# Side-chain swaps in an antibody Fv against an Achromobacter GrlR family protein

The starting design was an antibody Fv modelled against strands and loops of a GrlR family regulatory protein from Achromobacter.

Target sequence: MLNGLWHLVFQVPGDHGGGAVVIDGGKALGGDAACTYIGKITEQDGEVSGELAIRYVNRAFPPLIPQLPNYTVVVIGRLDGKSLKLVGTLPGVPGAPEISITGTKHTDL

Starting design: VH: EVQLVESGGGLVQPGGSLRLSCAASGFTVSYSTMSWVRQAPGKGLEWVASILLWLGKIDYADSVKGRFTISADTSKNTAYLQMNSLRAEDTAVYYCARTKFFSVAMDLWGQGTLVTVSS VL: DIQMTQSPSSLSASVGDRVTITCRASQDIDYDLAWYQQKPGKAPKLLIYSAFLLQSGVPSRFSGSGSGTDFTLTISSLQPEDFATYYCQQYYSNPKTFGQGTKVEIK

The predicted pose of the binder on its target:
Amino acid sequence: MLNGLWHLVFQVPGDHGGGAVVIDGGKALGGDAACTYIGKITEQDGEVSGELAIRYVNRAFPPLIPQLPNYTVVVIGRLDGKSLKLVGTLPGVPGAPEISITGTKHTDL
Amino acid sequence: EVQLVESGGGLVQPGGSLRLSCAASGFTVSYSTMSWVRQAPGKGLEWVASILLWLGKIDYADSVKGRFTISADTSKNTAYLQMNSLRAEDTAVYYCARTKFFSVAMDLWGQGTLVTVSS
Amino acid sequence: DIQMTQSPSSLSASVGDRVTITCRASQDIDYDLAWYQQKPGKAPKLLIYSAFLLQSGVPSRFSGSGSGTDFTLTISSLQPEDFATYYCQQYYSNPKTFGQGTKVEIK
């Protein structure tokens, strides 16, 4: 159920961004035009948790967060069918907003 | 609707002070970079200052450093430019502009407010 | 400071013409370049960021290219509403700097 290809929308008050991730056996691999996302996302009883390392790799595009090209996001939330609703936080970056993350499963693995 | 409205411009003598305001609506200044860009009559654009509250990052152009102070008040959703020790060279239309959290460029600009520094 | 030099300073063209404006940075700025349009008496409007990425709501006749030190804004088929001054701007480092502007007049 968590395994699959997910399209992600990231939101803060007044802005949004996007990306994609494959989750397979708790391993998460993905990215956007500029950055790679690598980490772990697991689920138990509909509750989702994990972390992703975000790395700026394609300098032809701005990083997802231009002031933070490289960081770790910690996520918690819920899985409901083909829908993910997560909150991301940026450990070690006080003052950063919580990032609302919604996912839609495009393809099962 | 998303907009920025500048106010506080006017005529002032050299050595004087003015405070410009930039009121934001439709988004919060807390997670945006707020910038001031000025344009002298018949001239090009000159970046003046920027503030990014959530990182605590403030930057100034060398031409205004020590004389101008950028600030923001999240409770009023407003950015400010305090201009002290004004010179004739500071005469310009002052625009405020916003850069969004996931963005790099100034995608929203106010209408500008004219500051005239003359005797 | 990174100096931005635009060419030409002004041009006249007819509706339907292909218009090209260049911008040169005094040092390598990667892709950290934006293009703005400013009509008389109005605030600047963002057209292009990251050298080649079109801002939402900007007509597709506008395009940007280049990296490093040499950049180009192209209007593929000039329209009457494109009468304006165009500015490039680097955001690679502070102080952020603009080119001197290119005035486009329509015959």

Antibody residues are marked heavy or light and numbered sequentially along each chain; all others are the target's. Heavy Phe101 and Phe102 lay against a largely nonpolar patch around target Val12 and Ile65, while heavy Lys100 formed a salt bridge with Asp15. The other heavy loops reached Pro13, Gln67 and Pro97, and the light chain covered Arg59 to Phe61.

All structures and changes in binding were computed, and none was checked by experiment. Each trial was compared with its parent, the best design up to that point.

## Trial 1

Heavy Phe101Asp with light Tyr31Leu ranked far lower than the parent. Heavy Phe101 had rested against target Val12, Ile65 and Pro97, and light Tyr31 against Arg59 and Ala60. The variant could not be placed reliably. A carboxylate would be costly to bury in that nonpolar patch, although neither swap was tested alone.

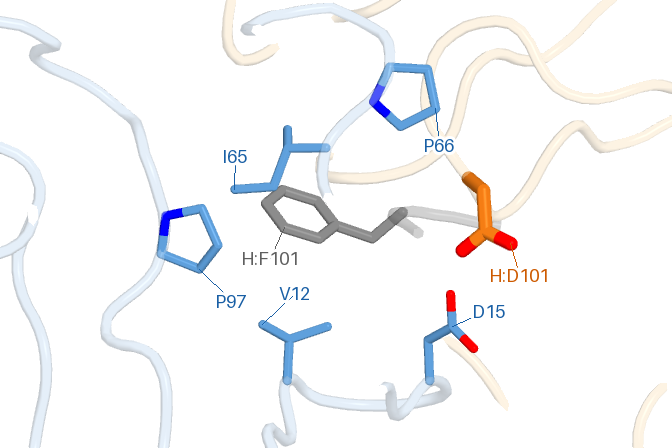
Heavy Phe101Asp overlaid on the parent's pose near target Val12, Ile65 and Pro97, with the old side chain gray, the new orange and target residues blue. Throughout, dashed lines are the polar contacts of just the one model drawn; the text counts only contacts that most of the models share.

## Trial 2

Heavy Tyr31Ala reduced predicted binding. Tyrosine had contacted target Pro13 and Pro97, whereas alanine only grazed Pro97. Aromatic rings pack well against proline, and new contacts from heavy Trp54 to Val93 and heavy Phe101 to Ile99 apparently did not compensate.

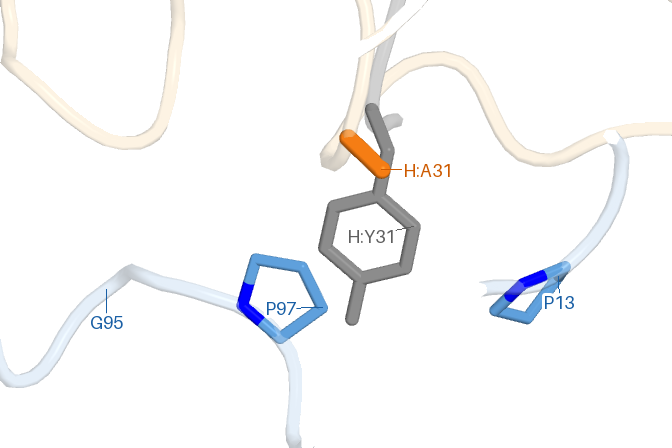
Heavy Tyr31Ala beside target Pro13, Gly95 and Pro97.

## Trial 3

With heavy Thr28Ile and heavy Leu52Thr, predicted affinity was higher, and both swaps were kept. Isoleucine retained the contact with target Pro13, plausibly offering it more nonpolar surface. The new threonine scarcely reached Gln67, which leucine had contacted, while heavy Trp54 gained Gln67 and Val93 and lost Pro97. Either swap could have supplied the benefit.

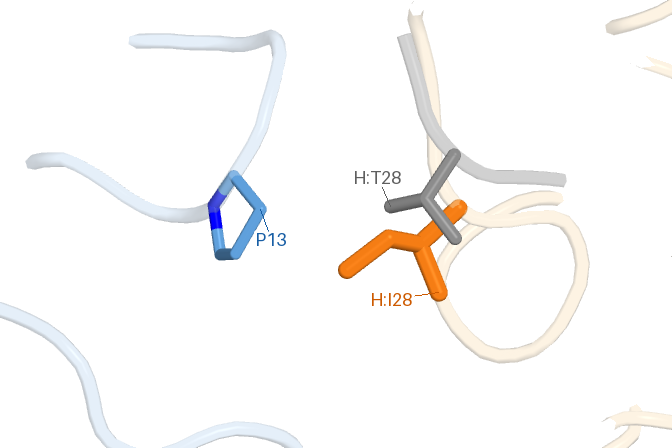
Heavy Thr28Ile beside target Pro13.

## Trial 4

Light Leu53Phe left predicted binding essentially unchanged and was not kept. Both side chains lay against target Phe61, but neighboring light Phe52 lost its contact with that ring, so the swap may simply have redistributed the packing.

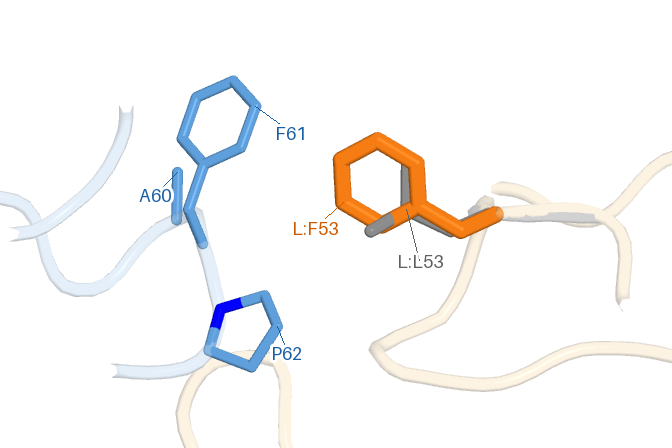
Light Leu53Phe with target Ala60, Phe61 and Pro62.

## Trial 5

The heavy Phe102Asp variant was expected to be a much weaker binder. The ring had nestled among target Phe10, Val12, Asp15, His16, Leu64 and Ile65, and no dependable placement emerged without it. A short, charged side chain probably could neither fill this largely hydrophobic site nor sit comfortably near Asp15.

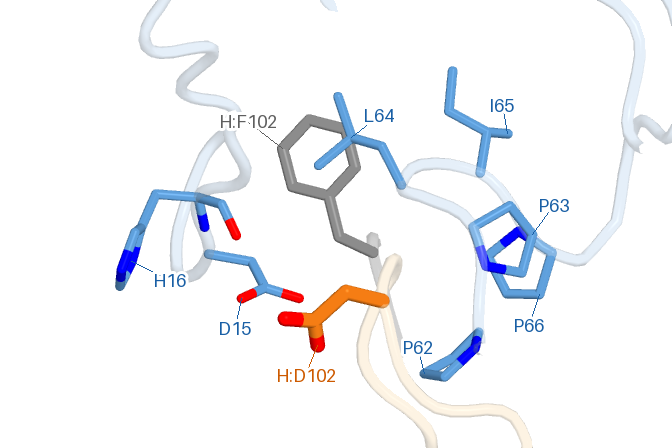
Heavy Phe102Asp near target Asp15, His16, Leu64 and Ile65.

## Trial 6

Heavy Thr33Ile with light Phe52Arg was superior by the score and became the parent. Isoleucine settled against target Gln67, which threonine had only brushed. Arginine exchanged the phenylalanine's contact with Phe61 for packing against Ala60 and a hydrogen bond to its backbone. Together these gains seemingly outweighed the losses, which included heavy Val104's contact with Pro62.

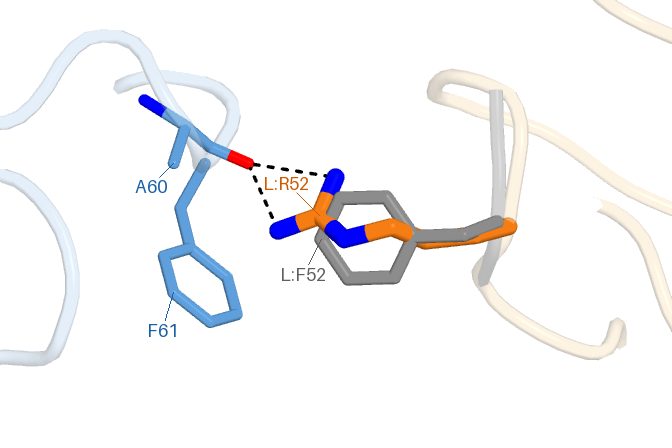
Light Phe52Arg beside target Ala60 and Phe61.

## Trial 7

Heavy Leu55Asp and light Tyr92Met gave much lower predicted affinity. Leucine had leaned on target Gln67 and tyrosine had grazed Arg59; neither replacement held a stable contact. Heavy Trp54 lost Gly95 and heavy Lys100 lost its salt bridge, although light Asp32 gained one with Arg59. Replacing nonpolar packing with a charge near Gln67 was a plausible cause, but was not isolated.

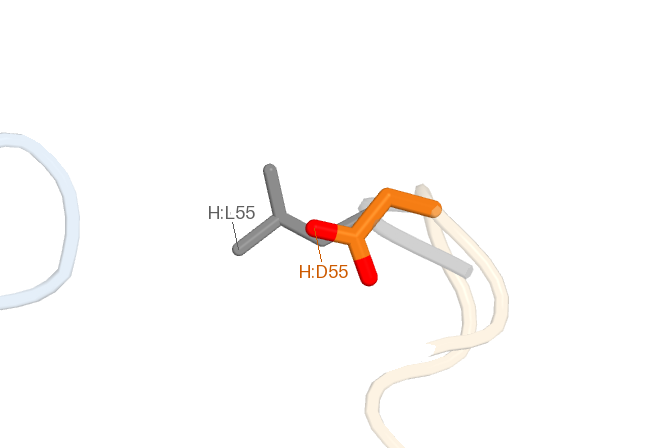
Heavy Leu55Asp with the parent overlaid on the variant's pose and no target residue near enough to draw.

## Trial 8

The pairing of heavy Val104Tyr and light Ser50Asn ranked far lower. Valine had sat against target Pro66, with serine at the edge of Pro62. The variant's position was uncertain, leaving no contacts to compare. Both replacements were larger, so either may have crowded this proline-rich loop.

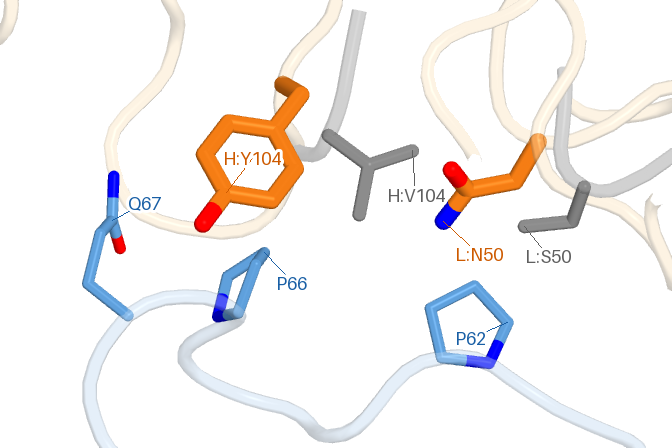
Heavy Val104Tyr and light Ser50Asn near target Pro62, Pro66 and Gln67.

## Trial 9

After light Arg52Lys and light Tyr92Ser, predicted binding was about the same, and the parent stayed. Lysine, also a hydrogen-bond donor, preserved the bond to the backbone of target Ala60 without arginine's packing. Serine gave up a marginal contact with Arg59. This tolerance at light position 92 pointed toward heavy Leu55Asp as the larger problem in trial 7.

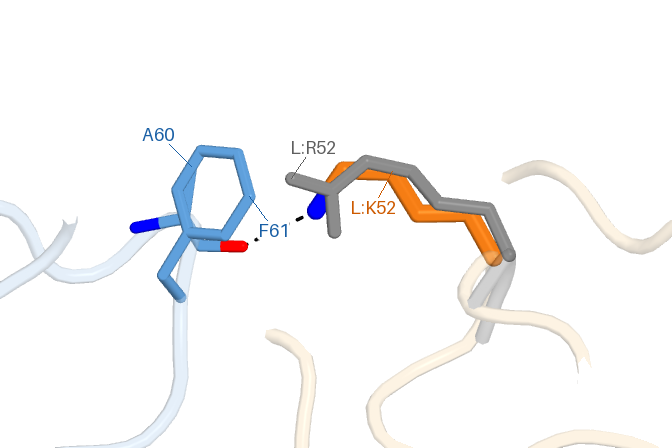
Light Arg52Lys beside target Ala60 and Phe61.

## Trial 10

Heavy Lys100Gly improved predicted binding and was carried forward. The salt bridge to target Asp15 disappeared, as did heavy Tyr31's contact with Pro13. In exchange, heavy Arg98 hydrogen-bonded to the Gly14 backbone, heavy Phe101 reached Ile99, and heavy Val104 regained Pro62. Glycine's small size and flexibility may have let the loop seat better, outweighing the lost charge pair.

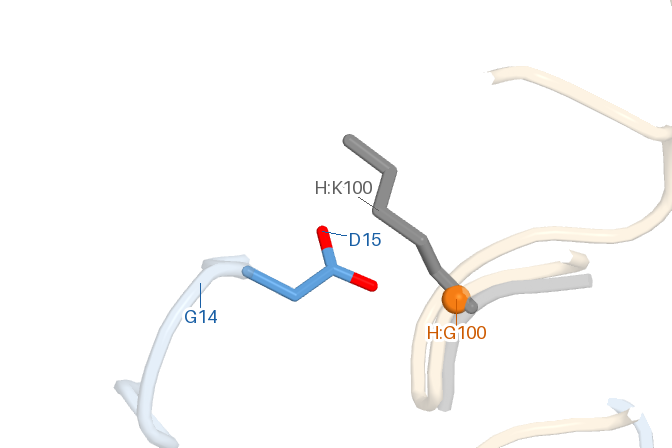
Heavy Lys100Gly near target Gly14 and Asp15.

## Trial 11

Heavy Phe27Leu with light Tyr49Phe ranked about level with the parent and was set aside. Before and after, heavy position 27 only skimmed target Pro13 and Gly14, and light position 49 Pro62, suggesting that both were peripheral. Light Tyr31 lost its contact with Arg59 at no evident cost.

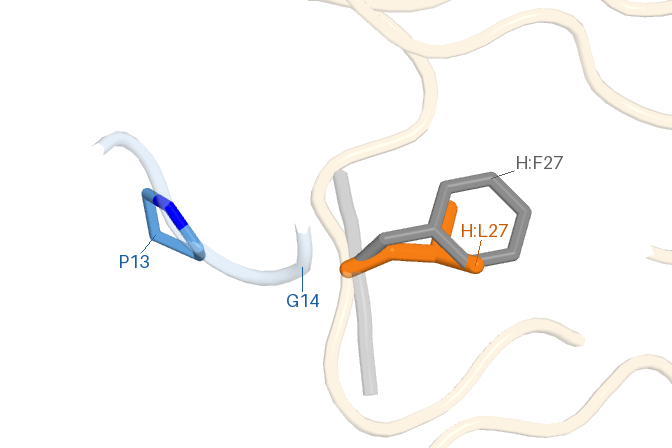
Heavy Phe27Leu near target Pro13 and Gly14.

## Trial 12

Combining heavy Phe27Leu with heavy Tyr31Glu made little difference to predicted affinity, and neither was kept. Leucine again skimmed target Pro13 and Gly14, and light Tyr31 again lost Arg59. Glutamate maintained tyrosine's packing against Pro97, which alanine had not done in an earlier parent. Reach may therefore have mattered more here than aromaticity.

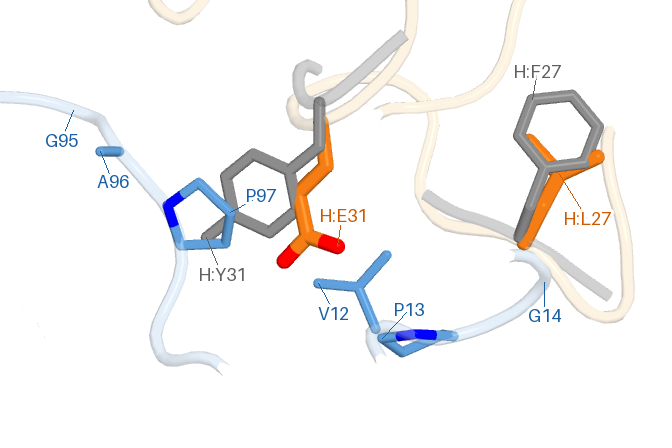
Heavy Tyr31Glu and heavy Phe27Leu with target Pro13, Gly14 and Pro97.

## Trial 13

Light Asp30Pro with light Ser50Pro was inferior by the score. Light position 30 stayed on the fringe of target Arg59. Light Pro50 pressed against Phe61 and Pro62, where serine had only grazed the latter, but light Arg52 lost its hydrogen bond to Ala60 and light Leu53 lost Pro62. Either proline may have constrained the backbone at the expense of these contacts.

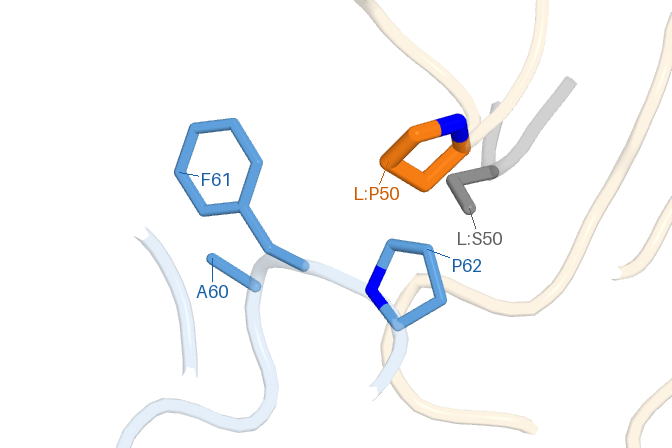
Light Ser50Pro with target Ala60, Phe61 and Pro62.

## Trial 14

Heavy Tyr31Phe was expected to bind about as well as the parent, which was retained. Both rings lay against target Pro97, so the hydroxyl appeared dispensable.

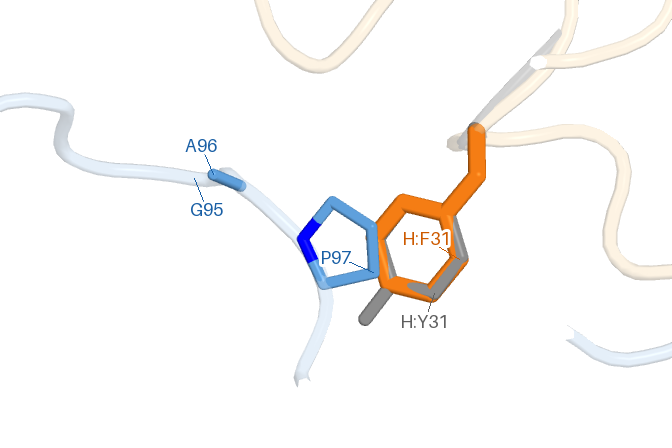
Heavy Tyr31Phe beside target Gly95, Ala96 and Pro97.

## Trial 15

Light Asp30Asn produced no clear change in predicted binding and was not adopted. The aspartate, salt-bridged to target Arg59 in the starting design, hardly reached it in this parent. Asparagine made no lasting contact, and light Tyr31 also lost Arg59, suggesting that this arginine contributed little.

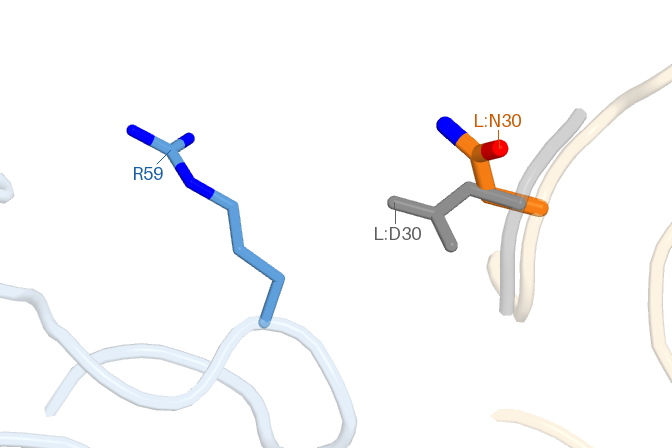
Light Asp30Asn near target Arg59.

## Trial 16

Heavy Gly100Glu together with light Leu53Gly sharply reduced predicted binding. Heavy Gly100 had lain just within reach of target Asp15, and light Leu53 had covered Phe61 and Pro62. No trustworthy complex was obtained. Repulsion between glutamate and Asp15, lost loop flexibility or removal of the leucine's packing could each have contributed.

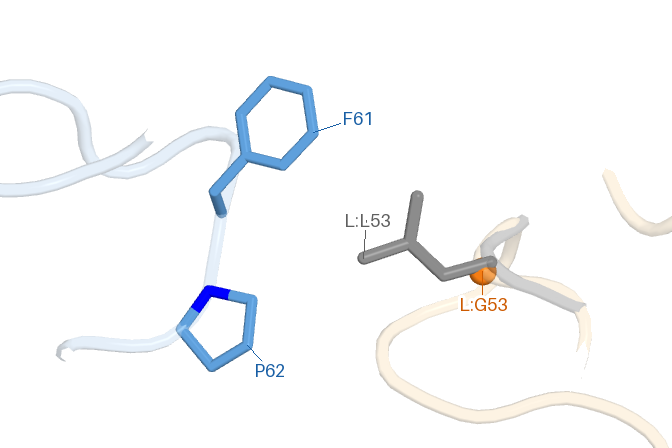
Light Leu53Gly overlaid on the parent's pose beside target Phe61 and Pro62.

## The final design and what the target favored

The best design came from trial 10 and carried heavy Thr28Ile, Thr33Ile, Leu52Thr and Lys100Gly, plus light Phe52Arg. It ranked far higher than the start, and its interface was modelled with confidence.

Final design: VH: EVQLVESGGGLVQPGGSLRLSCAASGFIVSYSIMSWVRQAPGKGLEWVASITLWLGKIDYADSVKGRFTISADTSKNTAYLQMNSLRAEDTAVYYCARTGFFSVAMDLWGQGTLVTVSS VL: DIQMTQSPSSLSASVGDRVTITCRASQDIDYDLAWYQQKPGKAPKLLIYSARLLQSGVPSRFSGSGSGTDFTLTISSLQPEDFATYYCQQYYSNPKTFGQGTKVEIK

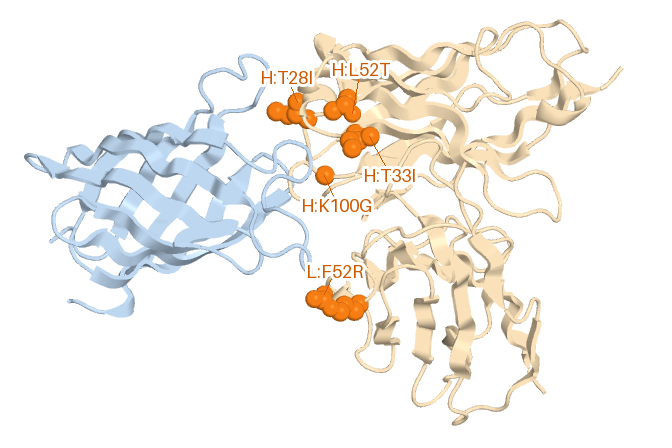
The final complex, with the target pale blue, the antibody pale orange and side chains that differ from the start as orange spheres.

The predictions favored a hydrophobic center, with heavy Phe101 and Phe102 against target Val12 and Ile65 and backbone hydrogen bonds to Asp15; the evidence was most direct for heavy Phe102. Beside them, glycine at heavy position 100 was preferred to a salt-bridging lysine.

Around that center, the favored designs placed nonpolar side chains on the target's loops: heavy Ile28 on Pro13, heavy Ile33, Trp54 and Leu55 around Gln67, compact heavy Val104 on Pro62 and Pro66, and leucine or phenylalanine at light position 53 on Phe61. Heavy position 31 appeared to need enough length to reach Pro97, while arginine or lysine at light position 52 suited the Ala60 backbone.

The predictions disfavored aspartate at heavy position 102 and alanine at heavy position 31. On the weaker evidence of paired swaps, they also argued against acidic residues at heavy positions 55, 100 and 101, added bulk at heavy 104 and light 50, prolines at light 30 and 50, and glycine at light 53.